Mutations in a minibinder against a Vibrio tetratricopeptide repeat protein

The target is a tetratricopeptide repeat protein from Vibrio.

Target sequence: MAYWLASKVQMSTSNDKHKFWSTHILGIASQYAGDMGGAERAYLQSQDYGCELSLSFSLQHLGKLNVELGNYELAEKQFIEALAIRTKLKRTDLIDSTNRAIQGLQKLRT

Starting binder sequence: SEAERARRAEFLEDIEEMREQIREEAAALPEEEAELLYYLDGKLRELAEYVRRVEPLPLGEEIEEVLRATREFFEKMARAAQ

The predicted pose of the binder on its target:
């Protein structure tokens, strides 16, 4: 009962934004601290709460996590997905950020 | 190392990018909901300030404790929001 009510609250627009950012930030902090498994779980969980723009943040950071883990093919796929969303939304600032991540991955693969 | 400095710089850039988006979203919300996002923005500011002071050398005991406490705080916030 209480979990079901909490799940309904999670579906509200304002509550979804808070849940996305809190969970996403948990992923960032976990990754910086070296807890890569915790970071992955947080980024994936954050995708349950957000809108399409939020998904692009989650995908980019999953990509960066996979770069650190050496999973370059998966990282590239995730960056491309983030780029597609950000291009659709016409967010030039965020497009530039994703392109820099892709360029960084290219340098690691050479 | 150069790689560690690059990783730290990227982390700070990612924090600032998130802060900008959070503030934009907060500005479009009712006050109570906006307050929660502004709180998260403030915590990201504190994290960035801490990271700027800590060089990308092996983390000391104090730095690891602060990072651990920051992670625990966001875990509590994520659970409470569920």
């Amino acid at each position: 009962m209480a979990y079901w009510l909490a799940s309904k609250v999670q579906m509200s627009t304002s509550n979804d934004k808070h849940k996305f950012w809190s969970t996403h930030i948990l992923g960032i902090a976990s990754q910086y601290a070296g807890d890569m498994g915790g970071a992955e779980r947080a980024y994936l969980q954050s995708q349950d709460y957000g809108c399409e723009l939020s998904l692009s943040f989650s995908l980019q950071h999953l990509g960066k996590l996979n770069v650190e883990l050496g999973n370059y093919e998966l990282a590239e796929k995730q960056f491309i997905e983030a780029l597609a969303i950000r291009t659709k939304l016409k967010r030039t600032d965020l497009i530039d950020s994703t392109n820099r991540a892709i360029q960084g991955l290219q340098k690691l693969r050479t | 190392s150069e790689a560690e400095r690059a990783r730290r710089a990227e982390f700070l850039e990612d924090i600032e990018e998130m802060r900008e988006q959070i503030r934009e979203e907060a500005a479009a919300l009712p006050e109570e909901e906006a307050e929660l996002l502004y709180y998260l923005d403030g915590k990201l500011r504190e994290l960035a300030e801490y990271v700027r002071r800590v060089e990308p050398l092996p983390l000391g005991e104090e730095i690891e404790e602060v990072l651990r406490a920051t992670r625990e705080f966001f875990e509590k916030m994520a659970r409470a929001a569920q």

All structures and effects described here are computed predictions, and none has been checked by experiment.

1. The first variant combines E25S and F74S. In the starting binder, E25 hydrogen-bonds to target W21, and F74 lies against target I25 and L26. The pair is expected to reduce affinity sharply, so the starting design remains the baseline. No reliable binding pose emerges. The small serines may give up too much contact, but their separate effects are unknown.

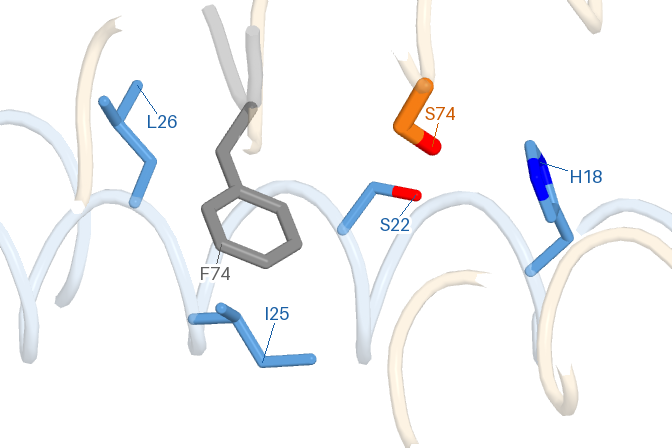
F74S laid onto the starting pose, with the old side chain gray, the new one orange, and target H18, S22, I25 and L26 blue. The close-ups each come from a single predicted structure, whose polar contacts are dashed; only those that persist from model to model count as bonds in the text.

2. E10D shortens a helix 1 side chain that forms a salt bridge with target K64, while M77Q replaces a helix 3 residue grazing target H18 and S22. This variant is expected to enhance affinity and becomes the baseline. D10 keeps the salt bridge, Q77 only brushes target H18, and binder M18 now reaches target H61. These small differences do not clearly explain the gain.

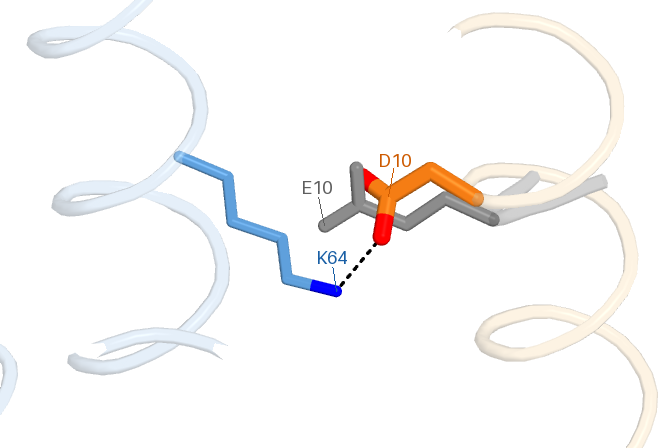
E10D beside target K64.

3. M18H alters a residue nestled among target W21, H24, I25, I28, F57 and H61, and A80L alters one with no lasting contact. Predicted affinity is essentially unchanged, and neither mutation is kept. H18 on the binder retains most of these neighbours and hydrogen-bonds to target H24 and H61, suggesting that this partly polar patch does not require methionine. L80 stays clear of the target.

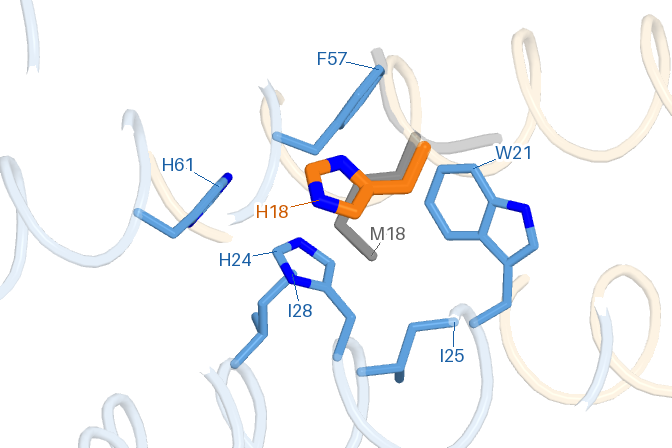
M18H among target W21, H24, I28, F57 and H61.

4. D14N removes a charge that pairs with target K64 next to H61, and F73M replaces a ring resting on target H18. Affinity is expected to stay level, so the baseline stands. N14 hydrogen-bonds to target K64, which may substitute for the salt bridge, while M73 makes no stable contact.

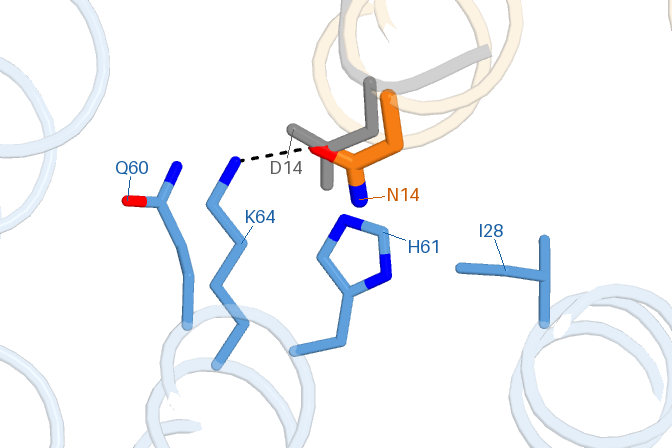
D14N near target Q60, H61 and K64.

5. V54G, in the loop after helix 2, is paired with K76R in helix 3. Neither original residue touches the target consistently. Together they are expected to enhance affinity, and both are carried forward. G54 grazes target Y32, and R76 remains unengaged. The pose shifts, giving binder E55 a backbone hydrogen bond with target Y32 and bringing binder L57 against target A29. Glycine may let the loop settle closer, although its effect is not isolated.

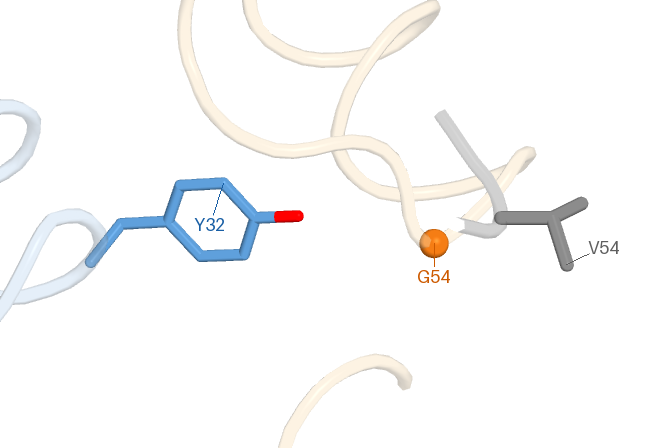
V54G near target Y32, with the old binder laid onto the new pose.

6. E17R reverses the charge of a residue that touches target L94 and hydrogen-bonds to S97. L37F enlarges one lying against target K17 and H18. Little change in affinity is expected, and both are set aside. In a shifted pose, F37 also reaches target W21, while R17 sits near the like charge of target R100. Added contact and repulsion may cancel, or both may be minor.

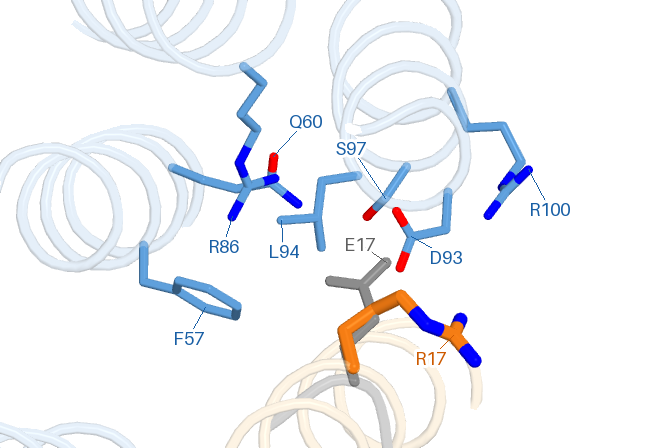
E17R near target L94, S97 and R100.

7. D10Q places a neutral amide where aspartate forms a salt bridge with target K64. The mutation is expected to leave affinity much as it is and is not adopted. The pose shifts and Q10 hydrogen-bonds to the same lysine, so a polar partner appears to be enough here.

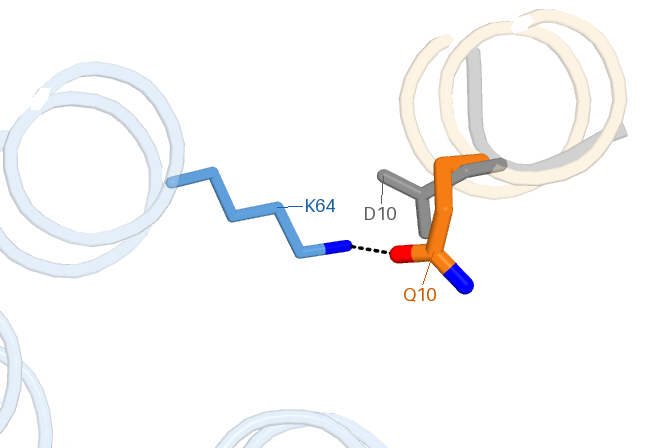
D10Q beside target K64.

8. M18G removes the side chain that contacts target W21, H24, I25, I28, F57 and H61. Predicted affinity holds steady, and the baseline keeps methionine. G18 only skims target W21 and F57, but the binder repositions: its D14 hydrogen-bonds to target Q60, its I15 meets target I28, and its E17 pairs with target R86. These contacts may compensate for the missing side chain.

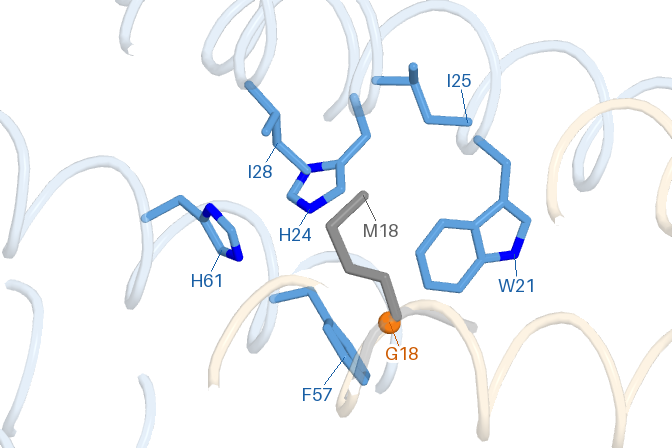
M18G among target W21, H24, I28, F57 and H61.

9. I22W enlarges a helix 1 residue resting against target W21. It comes with F73M, at a position that has no stable contact in the current baseline. A large reduction in affinity is expected, and the variant is discarded. W22 still touches target W21, but binder L40 loses that tryptophan and binder L37 loses target K17. M73 remains unengaged. Since F73M was tolerated in variant 4, crowding by the bulky indole is the likelier cause, though it is not tested alone.

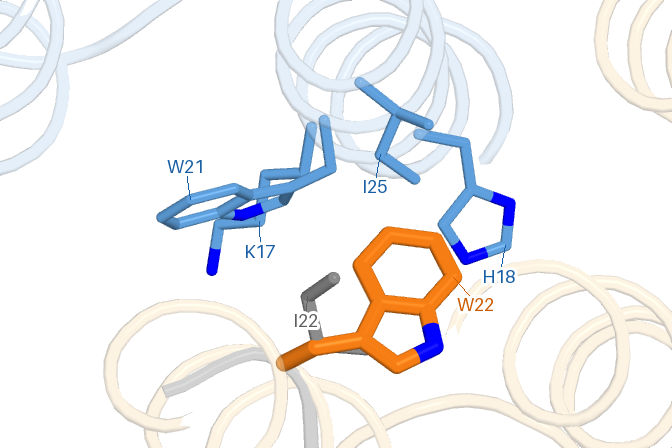
I22W near target K17, H18, W21 and I25.

10. L44P changes a helix 2 residue touching target I25, and E55K changes a loop residue with a backbone hydrogen bond to target Y32. The combination is expected to reduce affinity and is dropped. Both contacts persist, yet binder M18 loses target F57 and H61. Proline lacks the amide hydrogen that helices rely on and may distort helix 2, although the charge reversal could also contribute.

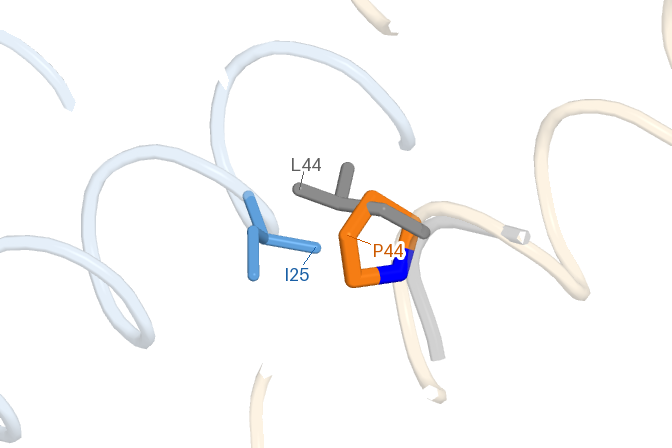
L44P beside target I25.

11. R7W replaces an arginine that pairs with target E68 and hydrogen-bonds to the backbone of target Q31. Q77E affects a position now off the interface. No appreciable effect on affinity is predicted, and the baseline is retained. W7 lies against target Y32 and E68 and hydrogen-bonds to the latter, plausibly offsetting the lost salt bridge. E77 gains no contact.

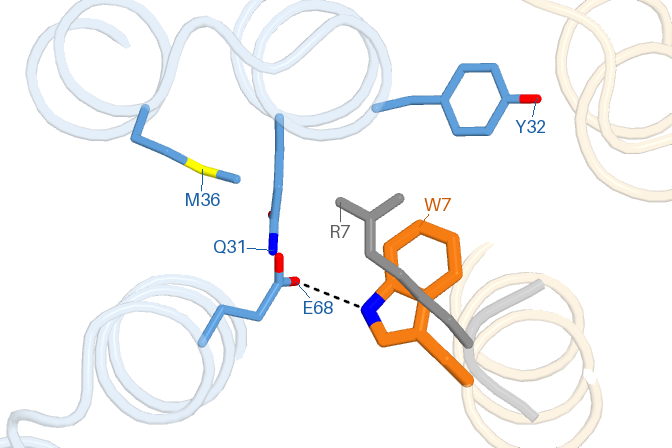
R7W near target Q31, Y32 and E68.

12. E62F puts an aromatic ring in place of a helix 3 glutamate that has no lasting target contact. It is expected to enhance affinity greatly and joins the baseline. F62 settles against target I25 and A29, while binder L47 gains target I28, binder L59 gains target A29, and binder E17 pairs with target R100. The ring probably covers a nonpolar surface that a carboxylate suits poorly.

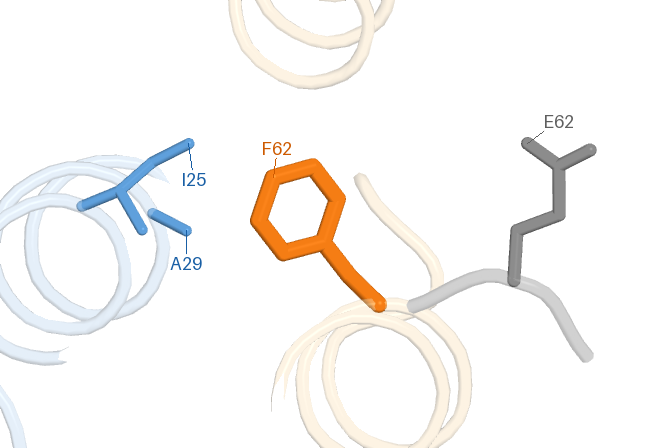
E62F near target I25 and A29, with the old binder laid onto the new pose.

13. E25D shortens a residue that touches target K17 and hydrogen-bonds to W21, and L47Y enlarges one contacting target I28, A29 and Y32. Expected affinity is similar, so neither is retained. D25 adds a salt bridge with target K17, and Y47 adds a hydrogen bond to the backbone of target I28. Binder Y50 loses its backbone hydrogen bond with target Y32, which may offset these additions.

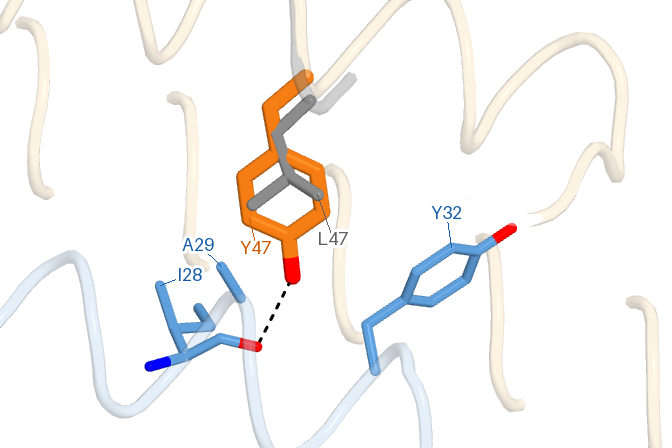
L47Y near target I28, A29 and Y32.

14. F74T removes a ring that now lies against target N15, H18 and K19. The change is predicted to be neutral for affinity and is not kept. T74 makes no stable contact, suggesting that the ring contributes little in this pose.

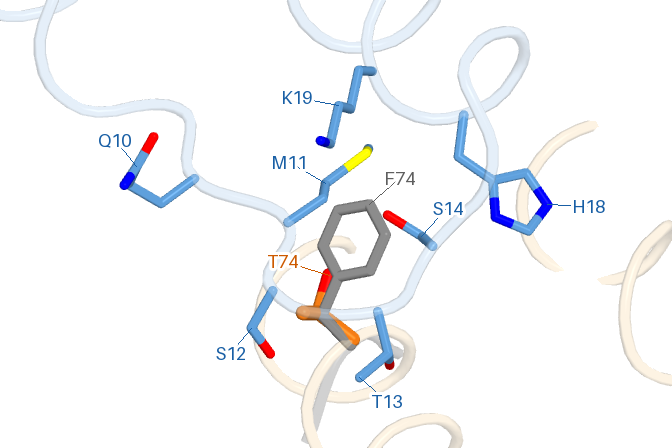
F74T near target S14, H18 and K19.

15. E55L alters the loop residue with a backbone hydrogen bond to target Y32, and L59V trims a helix 3 residue touching target A29, S30 and A33. Modelled affinity hardly moves, leaving the baseline in place. L55 preserves the bond, as befits a backbone interaction. V59 loses target S30 but still covers both alanines, which seems sufficient.

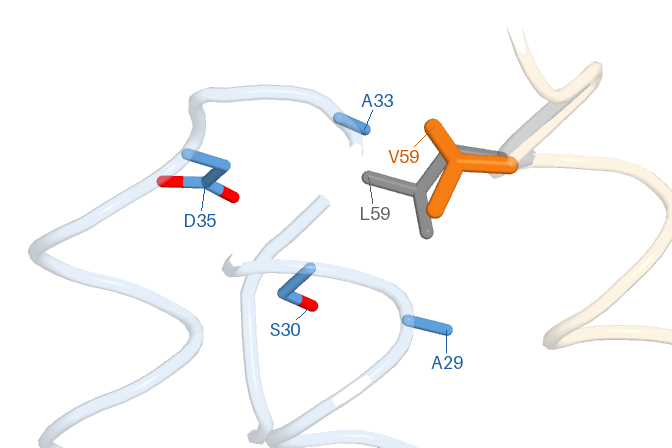
L59V near target A29, S30 and A33.

16. E25D returns, this time with L47V. In the baseline, E25 contacts target K17 and W21, and L47 contacts target I28, A29 and Y32. Affinity is expected to be about the same, and the variant is not adopted. D25 again pairs with target K17, whereas V47 merely brushes target A29. Alongside variant 13, this suggests that size at position 47 matters little, at least with D25 present.

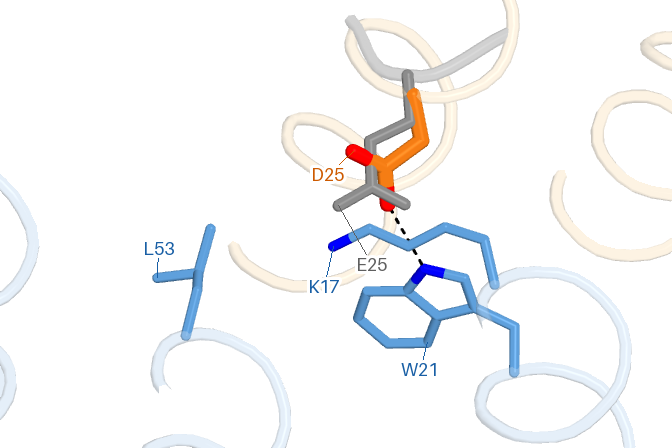
E25D near target K17, W21 and L53.

17. Q21E adds a charge to a residue that lies against target W21, L53 and F57 and hydrogen-bonds to R91. T70S trims one touching target S22. The pair is expected neither to enhance nor to reduce affinity, so the baseline stays. E21 keeps its neighbours and forms a salt bridge with target R91, while S70 scarcely reaches target S22. The cost of desolvating the new charge may absorb any benefit.

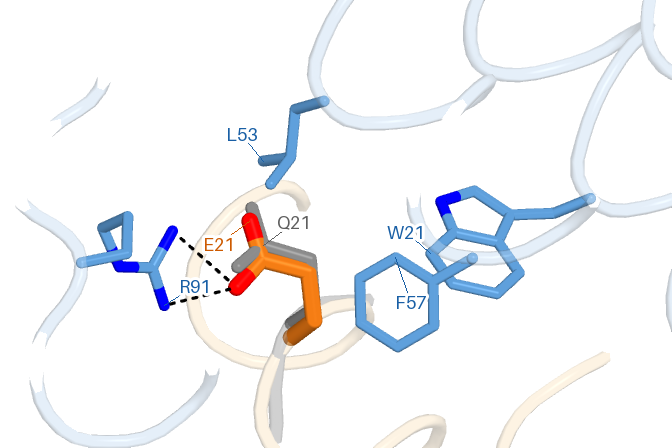
Q21E near target W21, L53, F57 and R91.

The best design is variant 12, which carries E10D, V54G, E62F, K76R and M77Q. Its interface is modelled with confidence, and its predicted affinity is far higher than that of the starting binder.

Final binder sequence: SEAERARRADFLEDIEEMREQIREEAAALPEEEAELLYYLDGKLRELAEYVRRGEPLPLGEFIEEVLRATREFFERQARAAQ

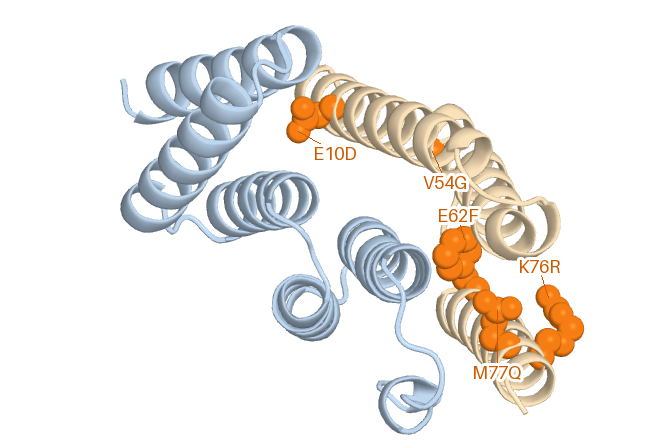
The final complex, with the target pale blue, the binder pale orange, and side chains that differ from the start as orange spheres.

The predictions favor nonpolar coverage of the target helix bearing W21, I25, I28, A29 and Y32. Phenylalanine at binder position 62 gives the clearest gain, joining binder F11, I22, L37, L40, L44, L47, L57 and L59 along that surface. They also favor a loop that lies close to target A29 and Y32, as seen when G54 and R76 are introduced together.

Along helix 1, binder D10 and D14 face target K64, binder E13 and E17 face target R100, and binder Q21 faces target R91. Either an acid or an amide appears acceptable at positions 10, 14 and 21, and extra salt bridges bring no reliable gain. Binder positions 18, 47 and, in the later pose, 74 tolerate smaller residues despite their broad contacts. The changes to avoid, each inferred from a double mutant, are a bulky ring at position 22, proline within helix 2 at position 44, and serine at both 25 and 74.